# A helical minibinder against an ImmA/IrrE family metallo-endopeptidase

The starting design is a 65-residue, two-helix minibinder that lies against a mostly helical surface of an ImmA/IrrE family metallo-endopeptidase from Bacillaceae. All structures and binding outcomes here are computed, not measured.

Target: MNTHLEDYIYKLLLTMKITEPIQLTMDNVIRELNLKVVYRKKAFRVYDEIVLVHGTKQQEWQLFAHELCHHLRHYGSQLNMHHLFLELQEFQANHFAYHFCVPTFMLEEIKDITAYEIMNQFNVDFDFALRRLEMFQNKLFFQSEYYIHPSNRIAVATK

Starting design: MSKKEKIEEMLKQLSGSAEQLLDYIEEREEEGKWTKETAKYVQKLAGVLVQQLQEIEKELKELLK

In silico complex, binder last:
Amino acid sequence: MNTHLEDYIYKLLLTMKITEPIQLTMDNVIRELNLKVVYRKKAFRVYDEIVLVHGTKQQEWQLFAHELCHHLRHYGSQLNMHHLFLELQEFQANHFAYHFCVPTFMLEEIKDITAYEIMNQFNVDFDFALRRLEMFQNKLFFQSEYYIHPSNRIAVATK
Amino acid sequence: MSKKEKIEEMLKQLSGSAEQLLDYIEEREEEGKWTKETAKYVQKLAGVLVQQLQEIEKELKELLK
């Protein structure tokens, strides 16, 4: 079962005609979404611009996805926002970056997936790939455990 | 900015905040990280959404004057 984020990303990538890892590149996304991207010493949000910091290609790609979430899904100025929602926006942007750079529907097509295979196919660094693999494995594990143990919810709620 | 435009901006921000909260809840459940502390955190965020909605109601009352 897909989360709302996973469905959002699937639909977004389909509108850009991106269905395979080889097509999922920063240049392709910038072109398809007609984005403005600039490089500065520090990343921060600027109206209508995605601001990146120079790094490895993997670091720039991962940062791009993080900032893309702010561009696409976050409304209003961070200066006027309640601090708890500023924290939540950063959580959402990090979570989005993992799922945008390494989409669930593309991962599902890879047999015997490893962090190294994720690195190679999706052009992300090792720590990013390892975390994404963990997310994917947790999704499969807890989806299966919930199905098998419907009453286990009562035991969790007592904690 | 007109009063109407201000209210529209506030509603768009509220809608975005609710979506962010939904994404958070789903992520916590999908990774098996839903706890009492997570529930308390979500309750705090819901309280902030209530405050945002109350401010919108206040702006609408001023518009009706």

Helix 1 makes most of the contacts, with binder Y24 against target L88 and F91 and binder D23 in a salt bridge with target R73. From helix 2, binder L45, V48 and L49 surround target F85. Each variant is built on, and compared with, the best design so far, called the template.

## S to A at position 17, E to A at 27, G to H at 32

Binder S17 rests on target F85, E27 lies against target F91 and H95, and G32 grazes target F142. Predicted affinity holds level, so the template stays. Both alanines keep the old contacts, and H32 hydrogen-bonds to the target backbone at N138 and F142. Losing the salt bridge between binder E30 and target K139 may offset that gain.

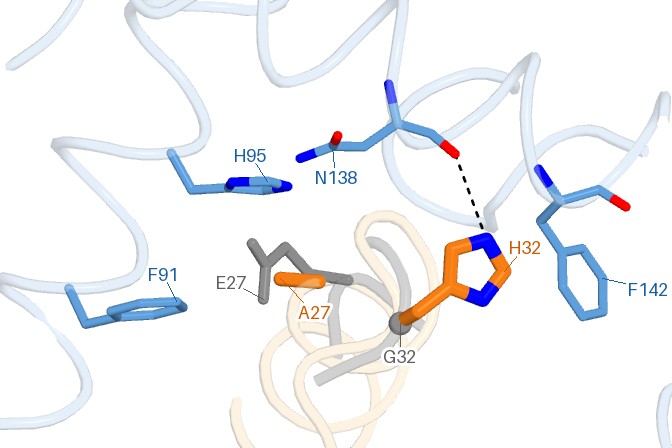
Mutations at 27 and 32 with target F91, H95, N138 and F142; old side chains are gray, new ones orange and target residues blue. Each close-up shows one of several predicted models, with close polar atoms joined by dashes; a bond that most other predictions lack is treated as absent in the text.

## E to N at position 26, E to M at 27, E to L at 31

Binder E26 hydrogen-bonds to target H4, E27 meets target F91 and H95, and E31 lies along target M135 and N138. The mutations leave predicted binding about the same and are not kept. M27 retains its partners, while N26 and L31 make only faint contact. The binder shifts and picks up target Y75 through its E9 and K12, which may compensate.

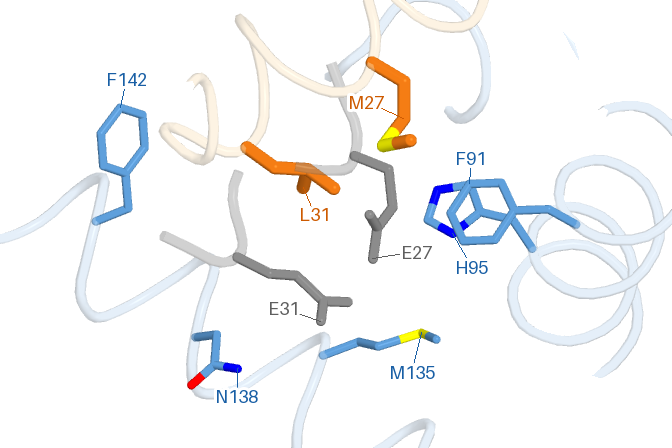
Mutations at 27 and 31 with target F91, H95, M135, N138 and F142.

## G to Q at position 16

Binder G16 only brushes target Y75. This mutation is predicted to improve binding, and the variant becomes the template. Q16 lies against target Y75 and hydrogen-bonds to its backbone, so the gain probably comes from a side chain reaching a loop that glycine hardly engages.

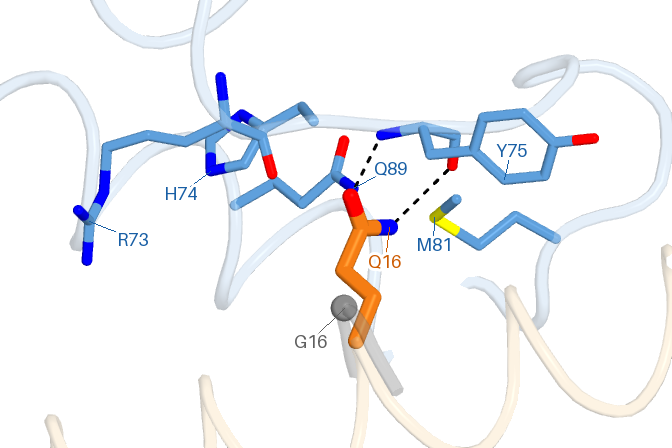
Q replacing G at 16, with target R73, H74, Y75, M81 and Q89.

## Q to E at position 13, R to K at 28

Binder Q13 skims target Y75, S77 and M81, while R28 leans on target F91 near the like-charged target R131. Predicted affinity falls sharply, and the template stands. The variant has no reliable placement on the target, so neither mutation can be singled out.

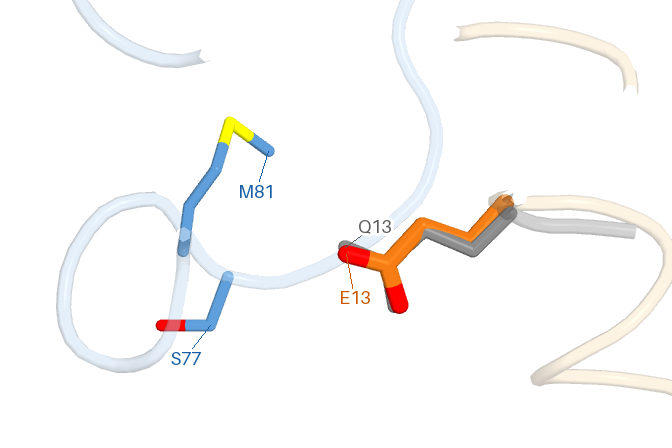
E replacing Q at 13, with target S77 and M81.

## E to M at position 31

In this template, binder E31 has a salt bridge to target R131 and a hydrogen bond to target N138. Methionine is predicted to impair binding severely and is discarded. It touches target E134 and M135 but makes neither polar bond, and binder E30 loses target K139. These losses may contribute, though the earlier tolerance of leucine in a shifted pose argues against a strict need for an acid.

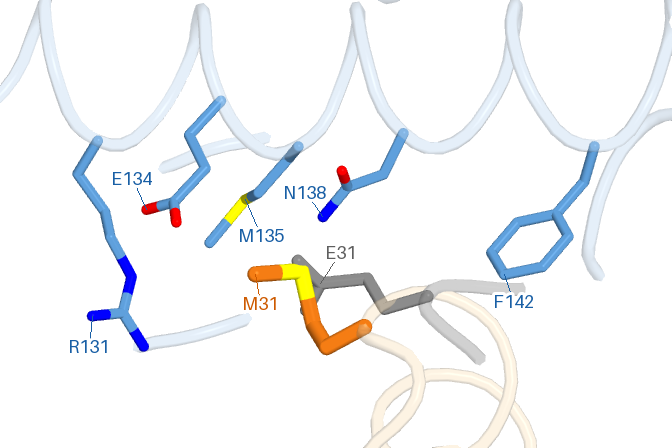
M replacing E at 31, with target R131, E134, M135, N138 and F142.

## E to N at position 30, G to V at 32

Binder E30 touches target T3 and pairs with target K139, close to the like-charged target E6; G32 grazes target F142. The pair brings a steep fall in predicted affinity and is dropped. No dependable pose emerges. Branched valine may strain the binder's loop, but its effect is not isolated.

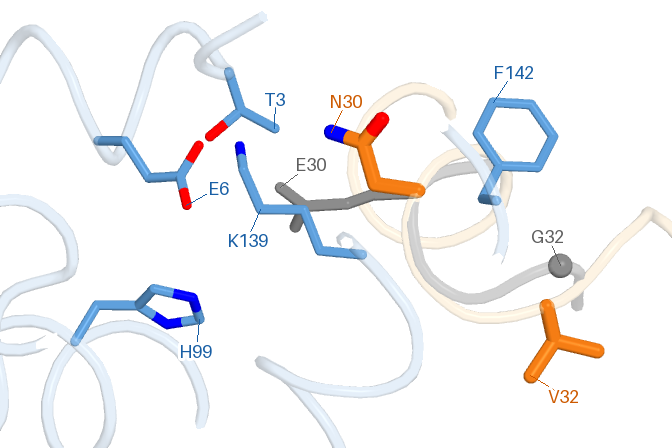
Mutations at 30 and 32 with target T3, E6, H99, K139 and F142.

## E to M at position 26

Binder E26 contacts target T3 and hydrogen-bonds to both the side chain and backbone of target H4. Predicted binding is essentially unchanged, as is the template. M26 still rests on target H4, and binder E30 takes over the hydrogen bonds, a likely reason the swap costs nothing.

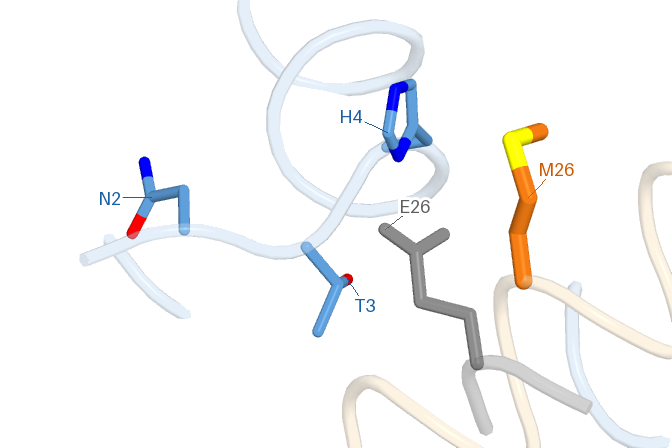
M replacing E at 26, with target N2, T3 and H4.

## E to K at position 26, R to M at 28

Binder E26 bonds to target H4, and R28 sits on target F91 near target R131. Predicted affinity neither rises nor falls, and the variant is set aside. K26 touches target H4, binder E30 again supplies the hydrogen bonds, and M28 keeps target F91. Neither original charge appears essential.

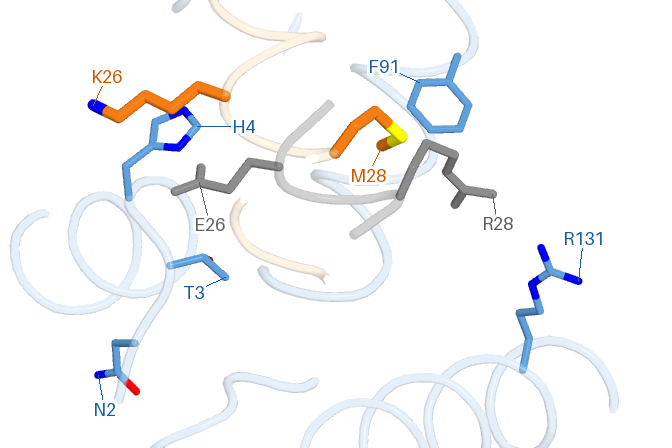
Mutations at 26 and 28 with target N2, T3, H4, F91 and R131.

## D to E at position 23, R to P at 28, E to G at 30

Binder D23 bonds to target R73 and Q92, R28 covers target F91, and E30 pairs with target K139. Together the mutations are predicted to impair binding greatly, and none is kept. The model finds no trustworthy pose. Proline inside helix 1 is a plausible cause because it breaks backbone hydrogen bonding, but the three effects cannot be separated.

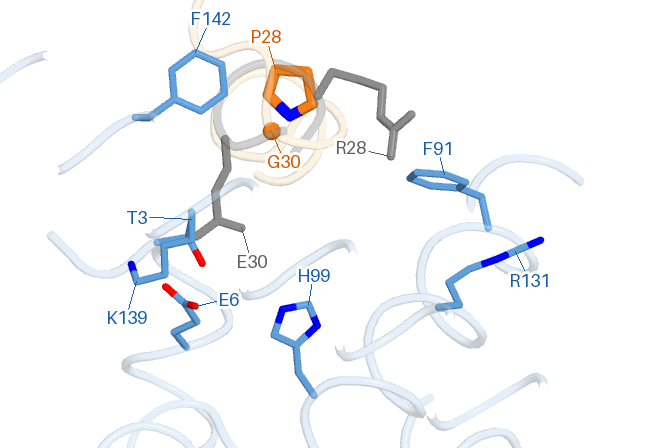
Mutations at 28 and 30 with target T3, E6, F91, H99, R131, K139 and F142.

## R to D at position 28

Binder R28 lies on target F91, with target R131 nearby. Predicted affinity plunges, leaving the template in place. The pose becomes uncertain, even though an acid might seem to suit target R131. Aspartate is probably too short and polar to cover the aromatic ring as arginine and methionine do.

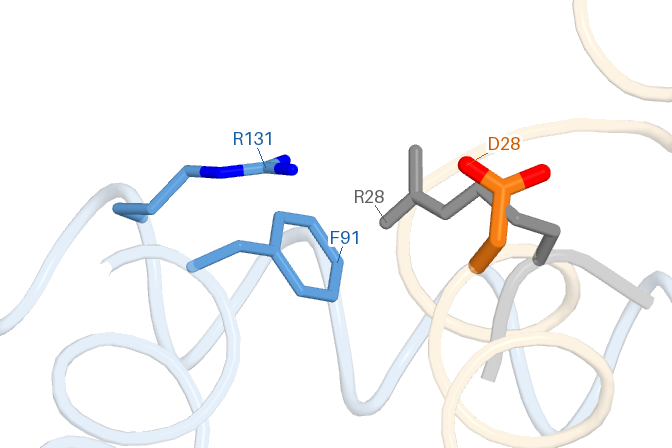
D replacing R at 28, with target F91 and R131.

## S to N at position 17, E to D at 27

Binder S17 touches target F85, and E27 touches target H95. Predicted affinity rises, and both mutations enter the template. N17 and D27 keep the same partners, so the contacts do not explain the gain or show which mutation provides it.

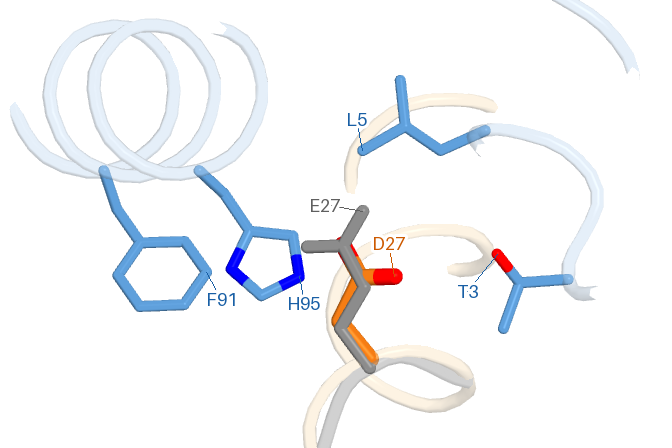
D replacing E at 27, with target T3, L5, F91 and H95.

## R to M at position 28, K to E at 36

Binder R28 still rests on target F91, while K36 in helix 2 has no lasting target contact. The predicted effect is neutral, and the template is retained. M28 keeps target F91 and E36 stays clear of the target. Removing the charge near target R131 brings no evident benefit in this pairing.

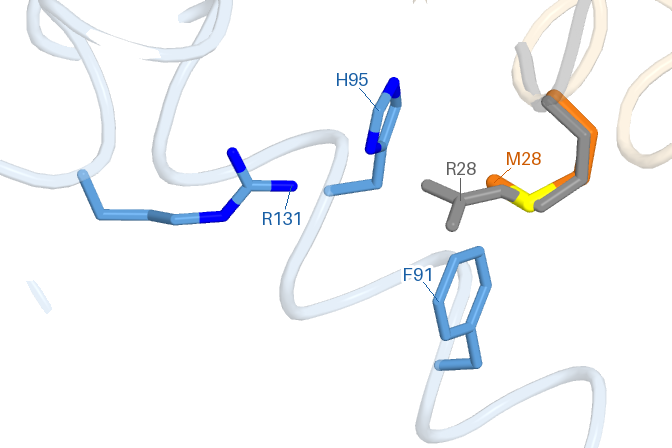
M replacing R at 28, with target F91, H95 and R131.

## Q to H at position 16, R to M at 28, E to A at 30

Binder Q16 engages target H74 and Y75, R28 meets target F91, and E30 sits between target K139 and E6. The combination is predicted to improve binding and is carried forward. H16 and M28 preserve their positions' packing, while A30 makes only light contact. Binder Q13 gains a hydrogen bond to the backbone of target Y75, and binder Q20 one to target Q92. These bonds and two fewer like-charge encounters may outweigh the salt bridges lost at binder 30 and 31.

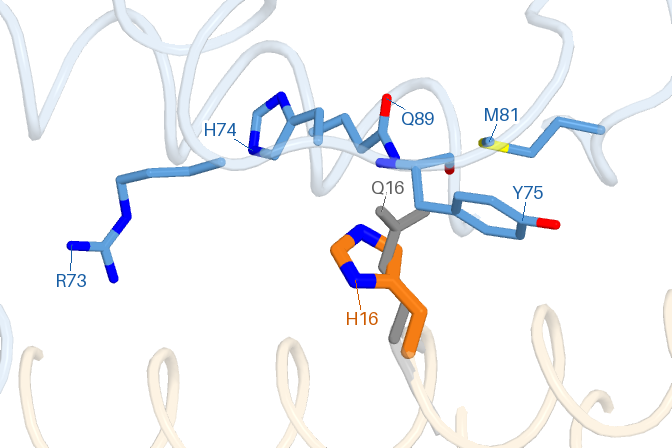
H replacing Q at 16, with target R73, H74, Y75, M81 and Q89.

## E to D at position 26

Binder E26 touches target T3 and makes two hydrogen bonds to target H4. Predicted affinity stays level, so glutamate remains. D26 keeps the packing and the backbone bond, which suggests the bond to the histidine side chain adds little.

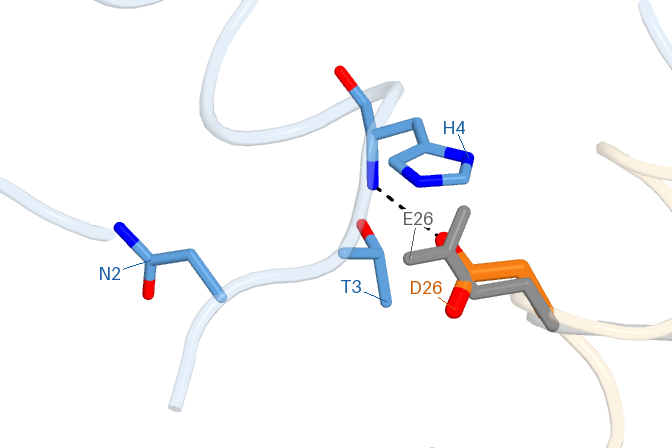
D replacing E at 26, with target N2, T3 and H4.

## E to D at position 29, E to P at 31, G to Y at 32

Binder E29 has no consistent partner, E31 lies along target M135 and N138, and G32 brushes target F142. A large fall in predicted affinity rules this variant out. P31 and Y32 both meet target F142, but the binder shifts and its K12 and Q13 lose contacts with target Y75. Proline may distort the end of helix 1, although it is not tested alone.

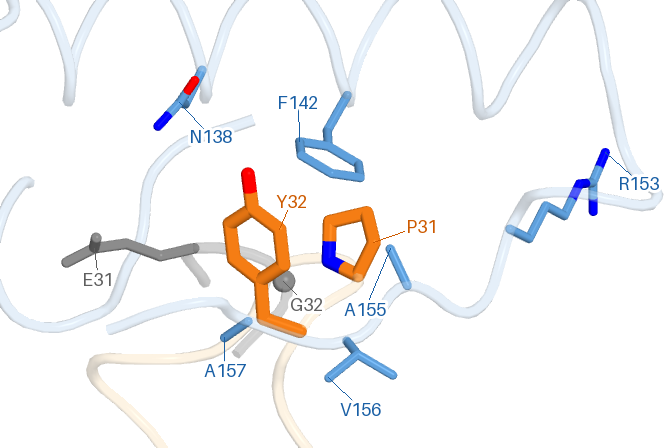
Mutations at 31 and 32, with the old binder overlaid on the new pose, beside target N138, F142, R153, A155, V156 and A157.

## Q to D at position 20, W to M at 34, Q to E at 52

Binder Q20 hydrogen-bonds to target H74 and Q92, W34 in the loop makes no steady contact, and Q52 skims target H82. Predicted affinity rises, making this the template. D20 hydrogen-bonds to target Q89 and keeps a backbone bond to target Q92, while M34 and E52 remain peripheral. The new bond may help, but no mutation is isolated, and binder H16 loses its bond to target Y75.

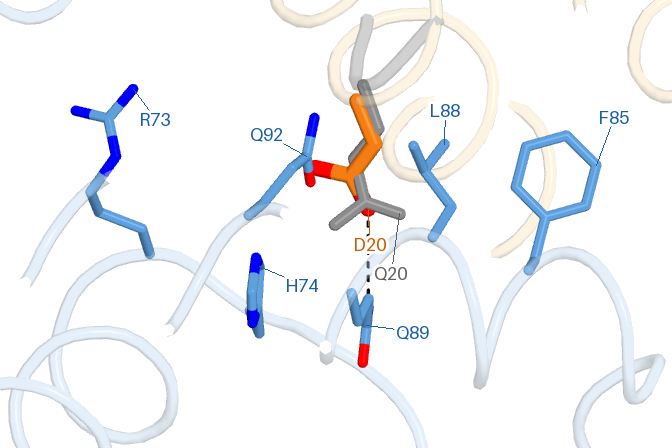
D replacing Q at 20, with target R73, H74, F85, L88, Q89 and Q92.

## E to D at position 26, with D20 in place

Binder E26 now touches target T3 and H4, bonding only to the latter's backbone. Predicted binding shows no clear change, and the mutation is not adopted. D26 loses target T3 but keeps the backbone bond, so either acid seems adequate.

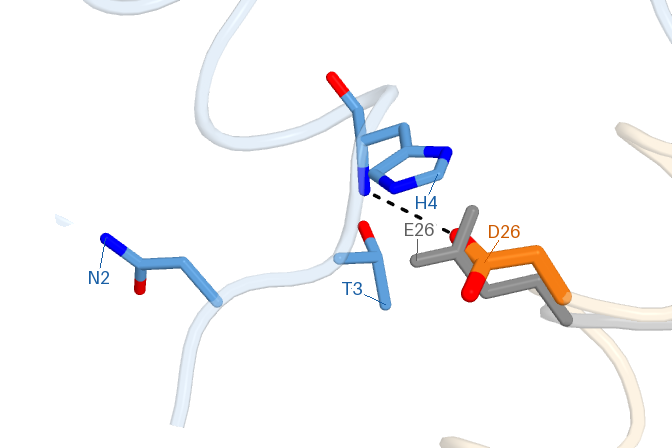
D replacing E at 26, with target N2, T3 and H4.

## A to G at position 30, Y to F at 41

Binder A30 lightly touches target T3, K139 and F142, and Y41 in helix 2 grazes target L84, E87 and L88. The pair is predicted to improve binding and is kept. G30 stays marginal, whereas F41 settles against target E87 and L88. Losing the hydroxyl may let the ring sit closer, though glycine could also contribute.

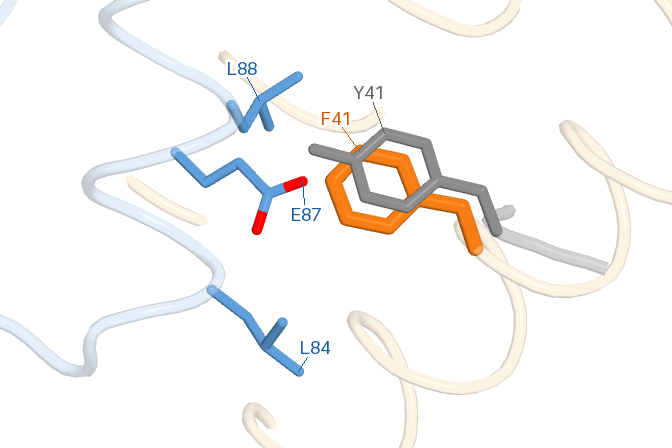
F replacing Y at 41, with target L84, E87 and L88.

## The final design

This last template is the best overall, with a confidently modelled interface and far higher predicted affinity than the start. It carries H16, N17, D20, D27, M28, G30, M34, F41 and E52.

Final design: MSKKEKIEEMLKQLSHNAEDLLDYIEDMEGEGKMTKETAKFVQKLAGVLVQELQEIEKELKELLK

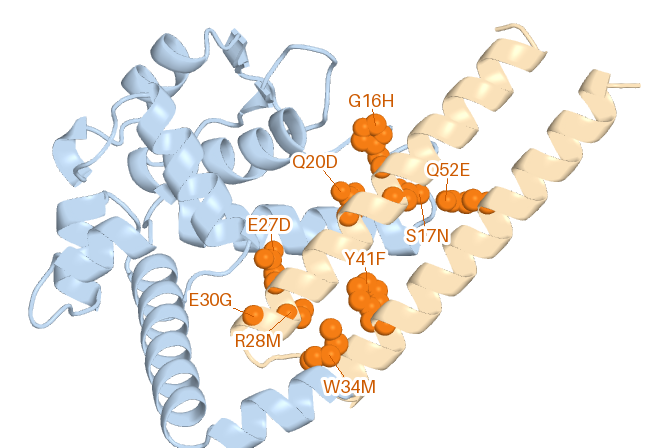
The final complex, with the target pale blue, the binder pale orange and side chains that differ from the start as orange spheres.

## What this target wants

The predictions favor hydrophobic cover for target L84, F85, L88 and F91, supplied by binder Y24, M28, F41, L45, V48 and L49. They also favor engaging target Y75 through binder positions 9, 12, 13 and 16, with Q or H at 16 rather than glycine.

Polar side chains complete the modelled interface: binder D20 bonds to target Q89, D23 to target R73, D27 to the backbone of target L5 and E31 to target H95. Position 26 accepts varied side chains, and position 30 can be small and uncharged.

The predictions disfavor aspartate at 28 and methionine at 31, each costly on its own. Proline in helix 1 also looks best avoided, though it appears only alongside other mutations.